A binder for SdhE, a bacterial FAD assembly factor, faces a problem of mixed chemistry. The largely helical site sets leucines, alanines and aromatic rings beside acidic and polar side chains, so a partner must cover nonpolar surface without stranding groups that need water or hydrogen bonds. The partner here is a nanobody. Every structure and every effect on binding comes from computation rather than experiment.

Target sequence: MNDLETDARRTLWRSRRGLLELDLLLPPFTRARYQLLDAAERAAYRALLEREDTEIWSWLQHRTTPDAPELLSIVEAILRFNTCAAQHAELN

Starting nanobody: QVQLQESGGGLVQAGGSLRLSCAASGSDYVLLFMGWYRQAPGKQREFVAISGPFGTRVAGSVKGRFTISRDNAKNTVYLQMNSLEPEDTAVYYCNVLTIRGSYWGQGTQVTVSA

Predicted complex (target, then binder):
């Protein structure tokens, strides 16, 4: 198993949270997109996962804004992924 | 602007059932999540259930008694509440998440008498 695969498995495990809203958004994104991200994007996502659940959820709701542009970029990626999945499900 | 119309609340005896509905209209954006929260008098609003593209989640306090379902063609979410207890008495709020933010209904009262 290469370093990226090991990192992805660990990151997937960390994407499972105690806040149930996040458990619907983060693991699907991690499973589908994490290994397709570049190194800077992966680092930003790992940093996001170190934050508190209520803070992450506040960002995803646009109630607050992340304090770094790379965190904002990854929040938008999470939302776009899940929105595309919702659109695809509606068409099927 | 997303407009949410809740219905189905009311008074029921303990052990009874109610089905809440929440219809969303006026959104130019895909409804990512649709869900339910509740607030009892003097308490903070708490999560009840949520439906998204990759499944549903239900709070532990209502697991096995409440079921969430969604009709995407009607942009409507349902909360089936079975085996109701007096502790379930609260105002139940519908919540919707889009890529632009979250939106809340006005709430519907559920009262469970002993």

Residues are numbered sequentially along each chain, not by an antibody convention. All three of the nanobody's binding loops (CDR1, CDR2 and CDR3) meet the target, as does part of its framework. Each round makes one edit to the running best, which is initially the starting nanobody.

## Round 1: V30P

Binder Val30, in CDR1, rests against target Thr83, Ala86 and Gln87. Replacing it with proline is expected to enhance affinity, and V30P joins the running best. Pro30 keeps Thr83 and Gln87 but leaves Ala86. Elsewhere, binder Arg57 gains a salt bridge to target Asp23, while binder Ile50 loses target Leu24. Proline restricts the backbone and may hold the loop in a useful shape.

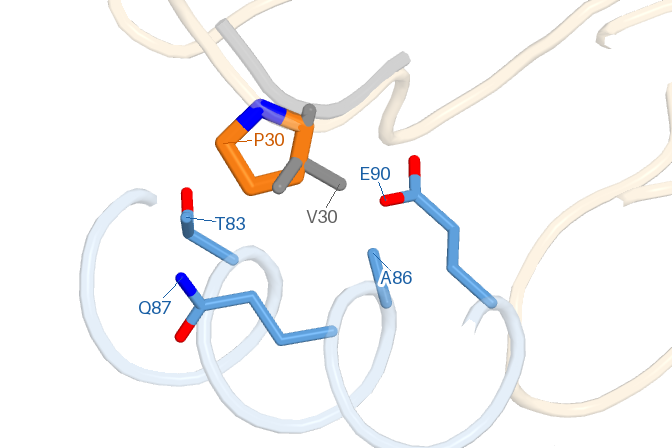
V30P is shown with the old side chain in gray, the new one in orange, and target Thr83, Ala86, Gln87 and Glu90 in blue. Throughout, dashed lines are the polar contacts of just the one model drawn; only those that persist from model to model count as bonds in the text.

## Round 2: G55N

G55N adds an amide side chain to CDR2, where binder Gly55 only grazes target Leu24. The design ranks far worse, so glycine stays. Asn55 does settle against Leu24, but a polar amide is a poor partner for leucine, and the loop may depend on glycine's small size or backbone freedom.

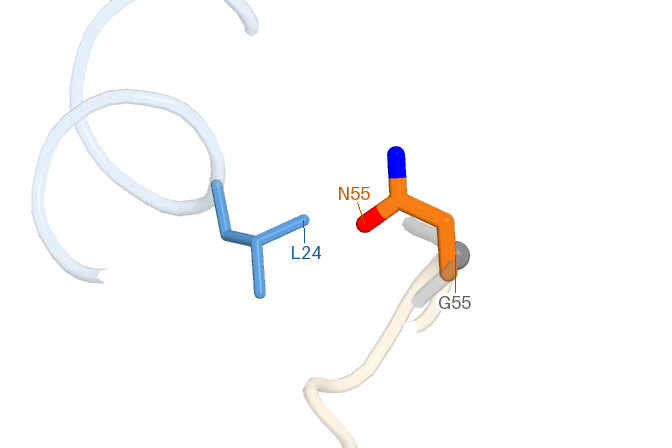
G55N is shown beside target Leu24.

## Round 3: G52R

Binder Gly52, also in CDR2, makes glancing contact with target Leu24. Arginine here is expected to reduce affinity greatly and is rejected. No reliable bound arrangement emerges, so there are no new contacts to inspect. A long, charged side chain may simply have nowhere to go beside this nonpolar surface.

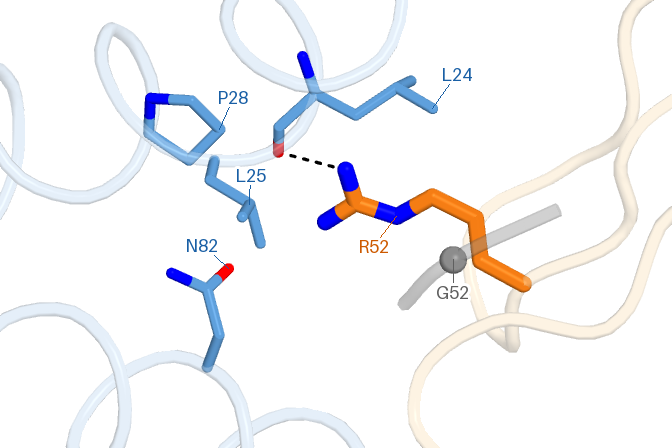
G52R is shown with target Leu24, Leu25, Pro28 and Asn82.

## Round 4: L97Y

In CDR3, L97Y replaces a leucine that lies against target Trp57 and Gln61. It ranks far worse, and the binder keeps Leu97. The variant cannot be placed on the target with confidence. Although tyrosine can stack with tryptophan, its rigid ring and hydroxyl probably fit poorly in the space that leucine fills.

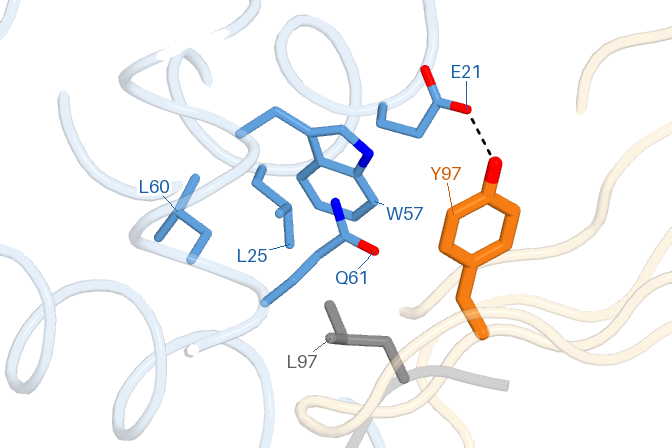
L97Y appears among target Glu21, Leu25, Trp57, Leu60 and Gln61.

## Round 5: G101E

G101E puts an acid in CDR3, where binder Gly101 brushes target Gln61 and His62. Predicted affinity is essentially unchanged, and the edit is not kept. Glu101 only skims His62, suggesting that it stays mostly in solvent. Binder Ile50 regains target Leu24, while binder Arg57 loses its salt bridge and binder Ile99 loses contact with target Leu79.

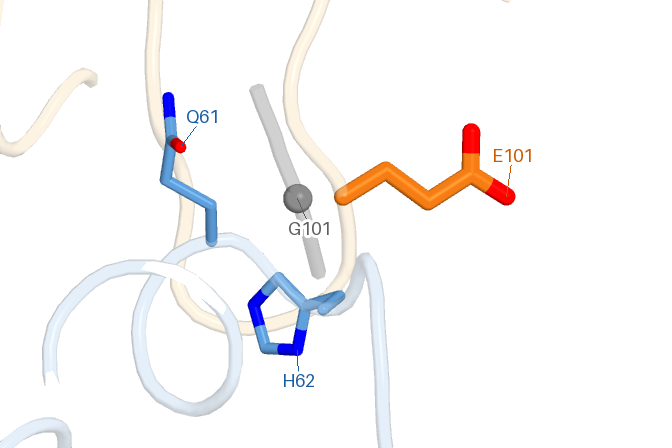
G101E is drawn next to target Gln61 and His62.

## Round 6: R57V

Binder Arg57, in CDR2, lies along target Leu20 and Leu24 and pairs with target Asp23. Shortening it to valine is expected to hurt binding, so arginine remains. Val57 still touches the leucines but cannot form the salt bridge. That loss is a plausible cause, although the bridge also disappears in round 5 without a net penalty, so arginine's reach may matter too.

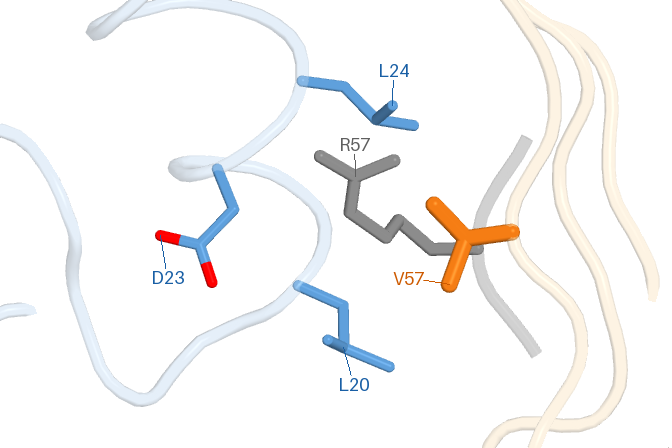
R57V is shown with target Leu20, Asp23 and Leu24.

## Round 7: G55Q

G55Q introduces glutamine at binder Gly55, which lightly touches target Leu24. The result ranks far worse and is discarded. Its bound position is uncertain. Since amides of both lengths fare badly, the likelier problem is losing glycine or adding a polar group, rather than the exact length of the side chain.

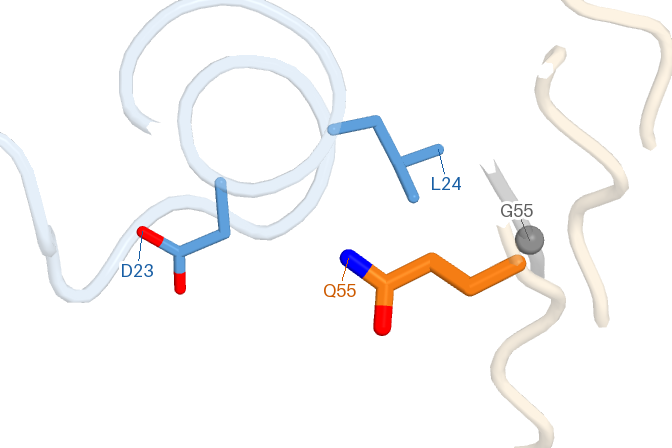
G55Q appears beside target Asp23 and Leu24.

## Round 8: P53K

Binder Pro53, in CDR2, covers target Ala85 and Ala86. A change to lysine is expected to reduce affinity and is not carried forward. Lys53 retains only Ala85, and binder framework residue Asn72 loses contact with target Glu90. A compact ring probably suits the shallow alanine surface better than a flexible, charged chain does.

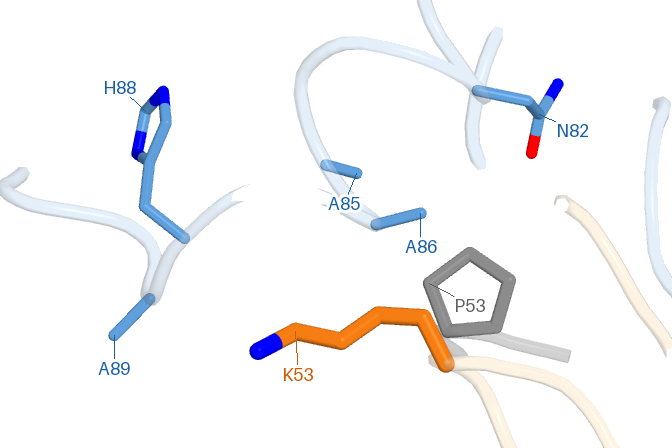
P53K is drawn with target Asn82, Ala85, Ala86, His88 and Ala89.

## Round 9: F33Y

F33Y adds a hydroxyl to binder Phe33, a CDR1 residue touching target Glu21, Leu24, Leu25 and Trp57. The design ranks far worse and is set aside. Tyr33 contacts only Leu24, hydrogen bonding to its backbone, and the nanobody shifts on the target. Among the rearranged contacts, binder Tyr37 meets target Leu20 but loses its hydrogen bond to target Glu21. Making room for the hydroxyl apparently costs more than the new bond returns.

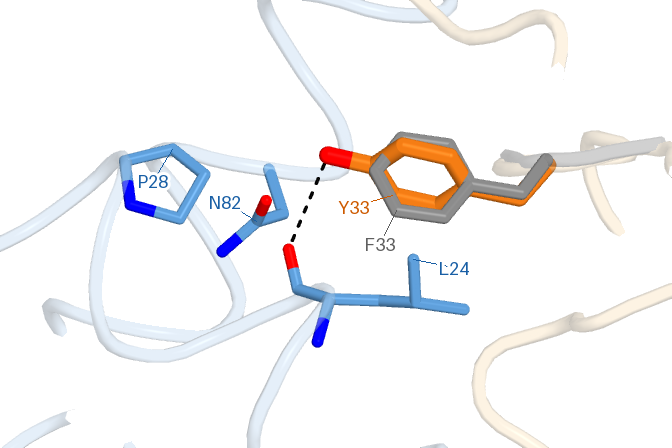
F33Y is shown with target Leu24, Pro28 and Asn82, with the old binder superimposed on the new pose.

## Round 10: L32N

Binder Leu32, in CDR1, sits against target Asn82 and Thr83. Asparagine, similar in size but polar, is expected to hurt binding severely, and the running best stands. The model finds no dependable placement for this variant. Polar residues also offer carbon surface to lean on, and an amide here may give up water without finding good hydrogen bonds in exchange.

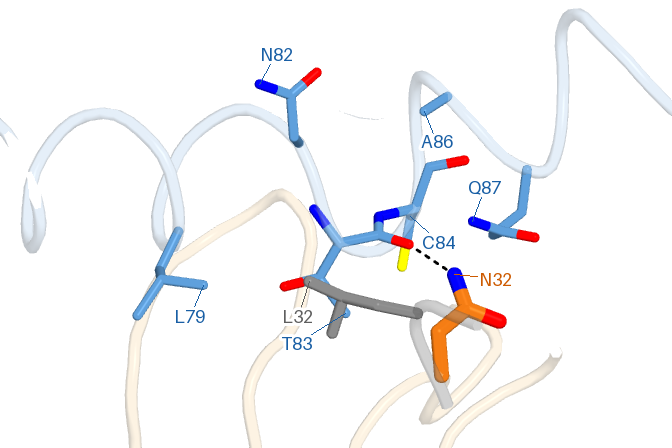
L32N appears near target Leu79, Asn82, Thr83 and Ala86.

## Round 11: F33L

F33L substitutes leucine for the binder ring that contacts target Glu21, Leu24, Leu25 and Trp57. This is expected to enhance affinity greatly, and the running best becomes V30P/F33L. Leu33 keeps the hydrophobic partners and no longer presses on Glu21. The smaller side chain probably fits the patch with less crowding, perhaps leaving the acid better placed for binder Tyr37.

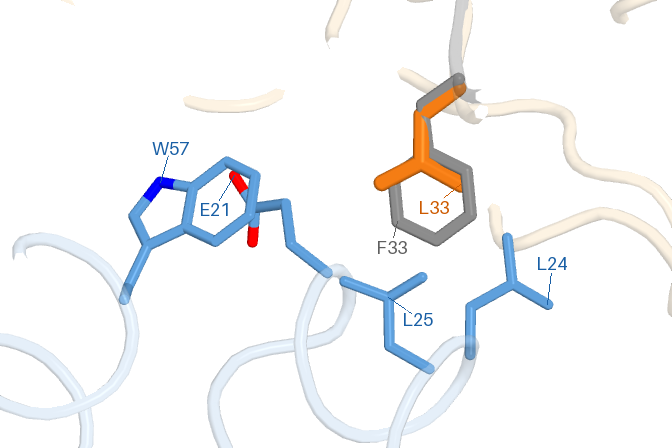
F33L is shown among target Glu21, Leu24, Leu25 and Trp57.

## Round 12: L33W

Binder Leu33, nestled against target Leu24, Leu25 and Trp57, is next changed to tryptophan. The variant ranks far worse, so leucine is retained. No trustworthy complex is predicted. With phenylalanine, tyrosine and tryptophan all ranking below leucine, limited room is the simplest inference.

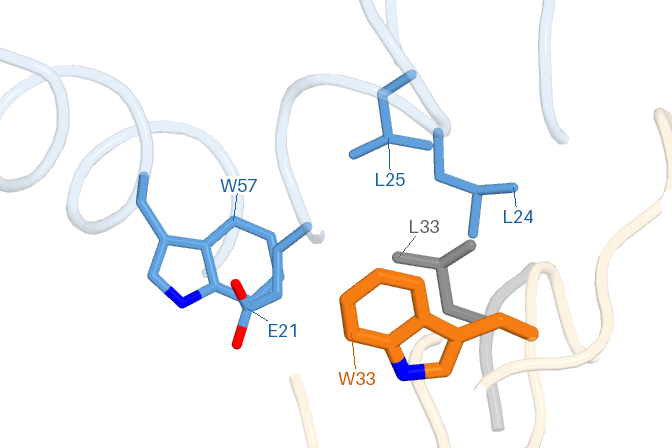
L33W is drawn with target Glu21, Leu24, Leu25 and Trp57.

## Round 13: L32I

L32I moves the branch point of binder Leu32, which touches target Asn82 and Thr83. The edit is expected to help binding, making V30P/F33L/L32I the running best. Ile32 has the same partners, so the contacts alone do not explain the gain. Branching nearer the backbone may give a closer fit or a steadier loop.

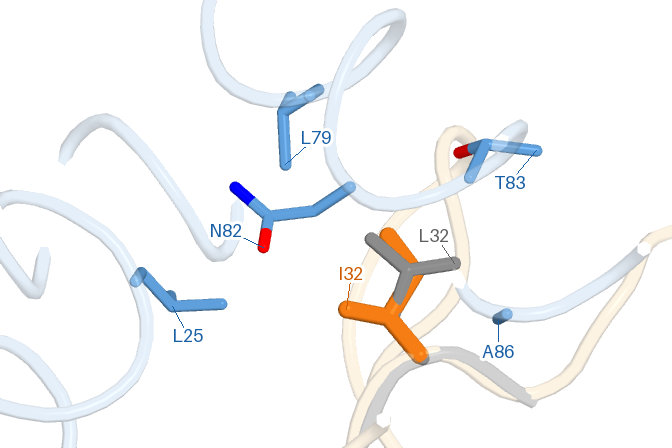
L32I is shown with target Leu25, Leu79, Asn82, Thr83 and Ala86.

## Round 14: I99Q

Binder Ile99, in CDR3, leans on target Leu79 and Arg80, and its backbone hydrogen bonds to target His62. With glutamine the design ranks about the same, and isoleucine stays. Gln99 preserves the backbone bond and trades the packing for a hydrogen bond to target Thr83, while binder Pro30 picks up target Ala86. The gains and losses seem to cancel.

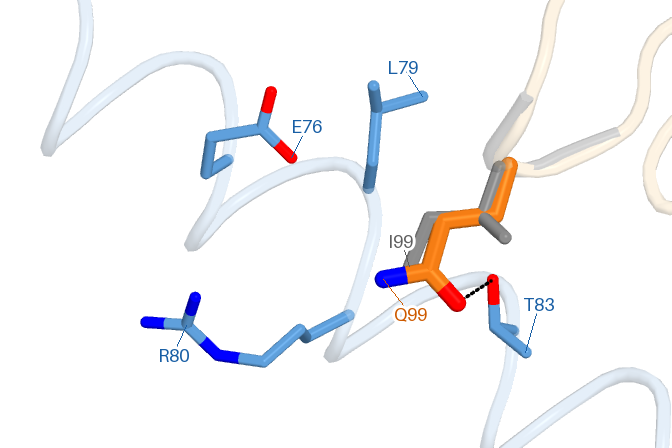
I99Q appears beside target Glu76, Leu79, Arg80 and Thr83.

## Round 15: I32V

I32V trims a carbon from binder Ile32, which meets target Asn82 and Thr83. Expected affinity hardly moves, and the running best keeps isoleucine. Val32 holds the same contacts, suggesting that the nonpolar branch near the backbone matters more than the extra carbon.

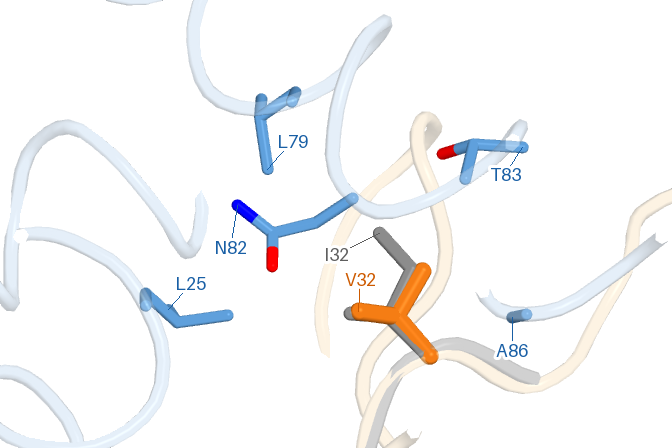
I32V is drawn with target Leu25, Leu79, Asn82, Thr83 and Ala86.

## Round 16: I32W

I32W places tryptophan where binder Ile32 rests on target Asn82 and Thr83. It is expected to reduce affinity sharply and is dropped. Trp32 keeps those partners, reaches target Leu79 and hydrogen bonds to Thr83, so its contacts do not account for the result. The bulky ring may strain the loop or the surrounding interface.

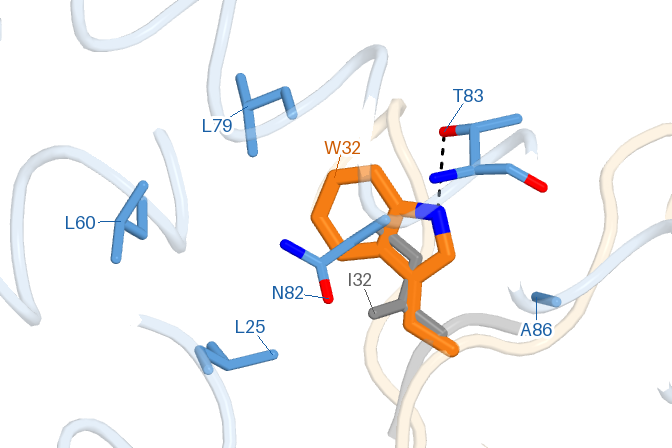
I32W is shown among target Leu25, Leu60, Leu79, Asn82, Thr83 and Ala86.

## The resulting design

The best design overall is V30P/L32I/F33L, with all its edits in CDR1. It ranks far better than the start, and its interface is predicted with confidence.

Final sequence: QVQLQESGGGLVQAGGSLRLSCAASGSDYPLILMGWYRQAPGKQREFVAISGPFGTRVAGSVKGRFTISRDNAKNTVYLQMNSLEPEDTAVYYCNVLTIRGSYWGQGTQVTVSA

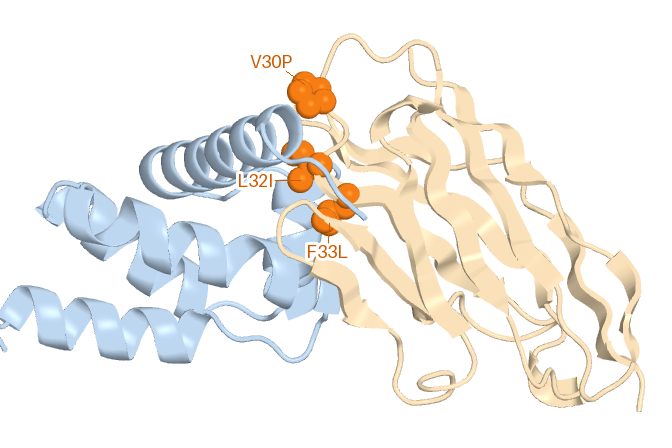
The whole final complex shows the target in pale blue and the binder in pale orange, with the V30P/L32I/F33L side chains as orange spheres.

Against SdhE, the predictions favor compact, nonpolar side chains in the binder's CDR1: leucine at 33 for target Leu24, Leu25 and Trp57, isoleucine or valine at 32 for target Asn82 and Thr83, and proline at 30. In the other loops they favor keeping glycine at 52 and 55, proline at 53 over the target alanines, arginine at 57 near target Asp23, and leucine at 97 against target Trp57. Binder Tyr37 and Ser102 supply hydrogen bonds, and binder Phe47, Ile50 and Phe54 add packing, although no edit tests them. Binder positions 99 and 101 tolerate the polar replacements tried, without benefit.

The predictions argue against aromatic bulk at binder positions 32, 33 and 97, a polar amide at 32, arginine at 52, and amides at 55. On this surface, they appear to reward a side chain that fits the available space over one that merely touches more of the target.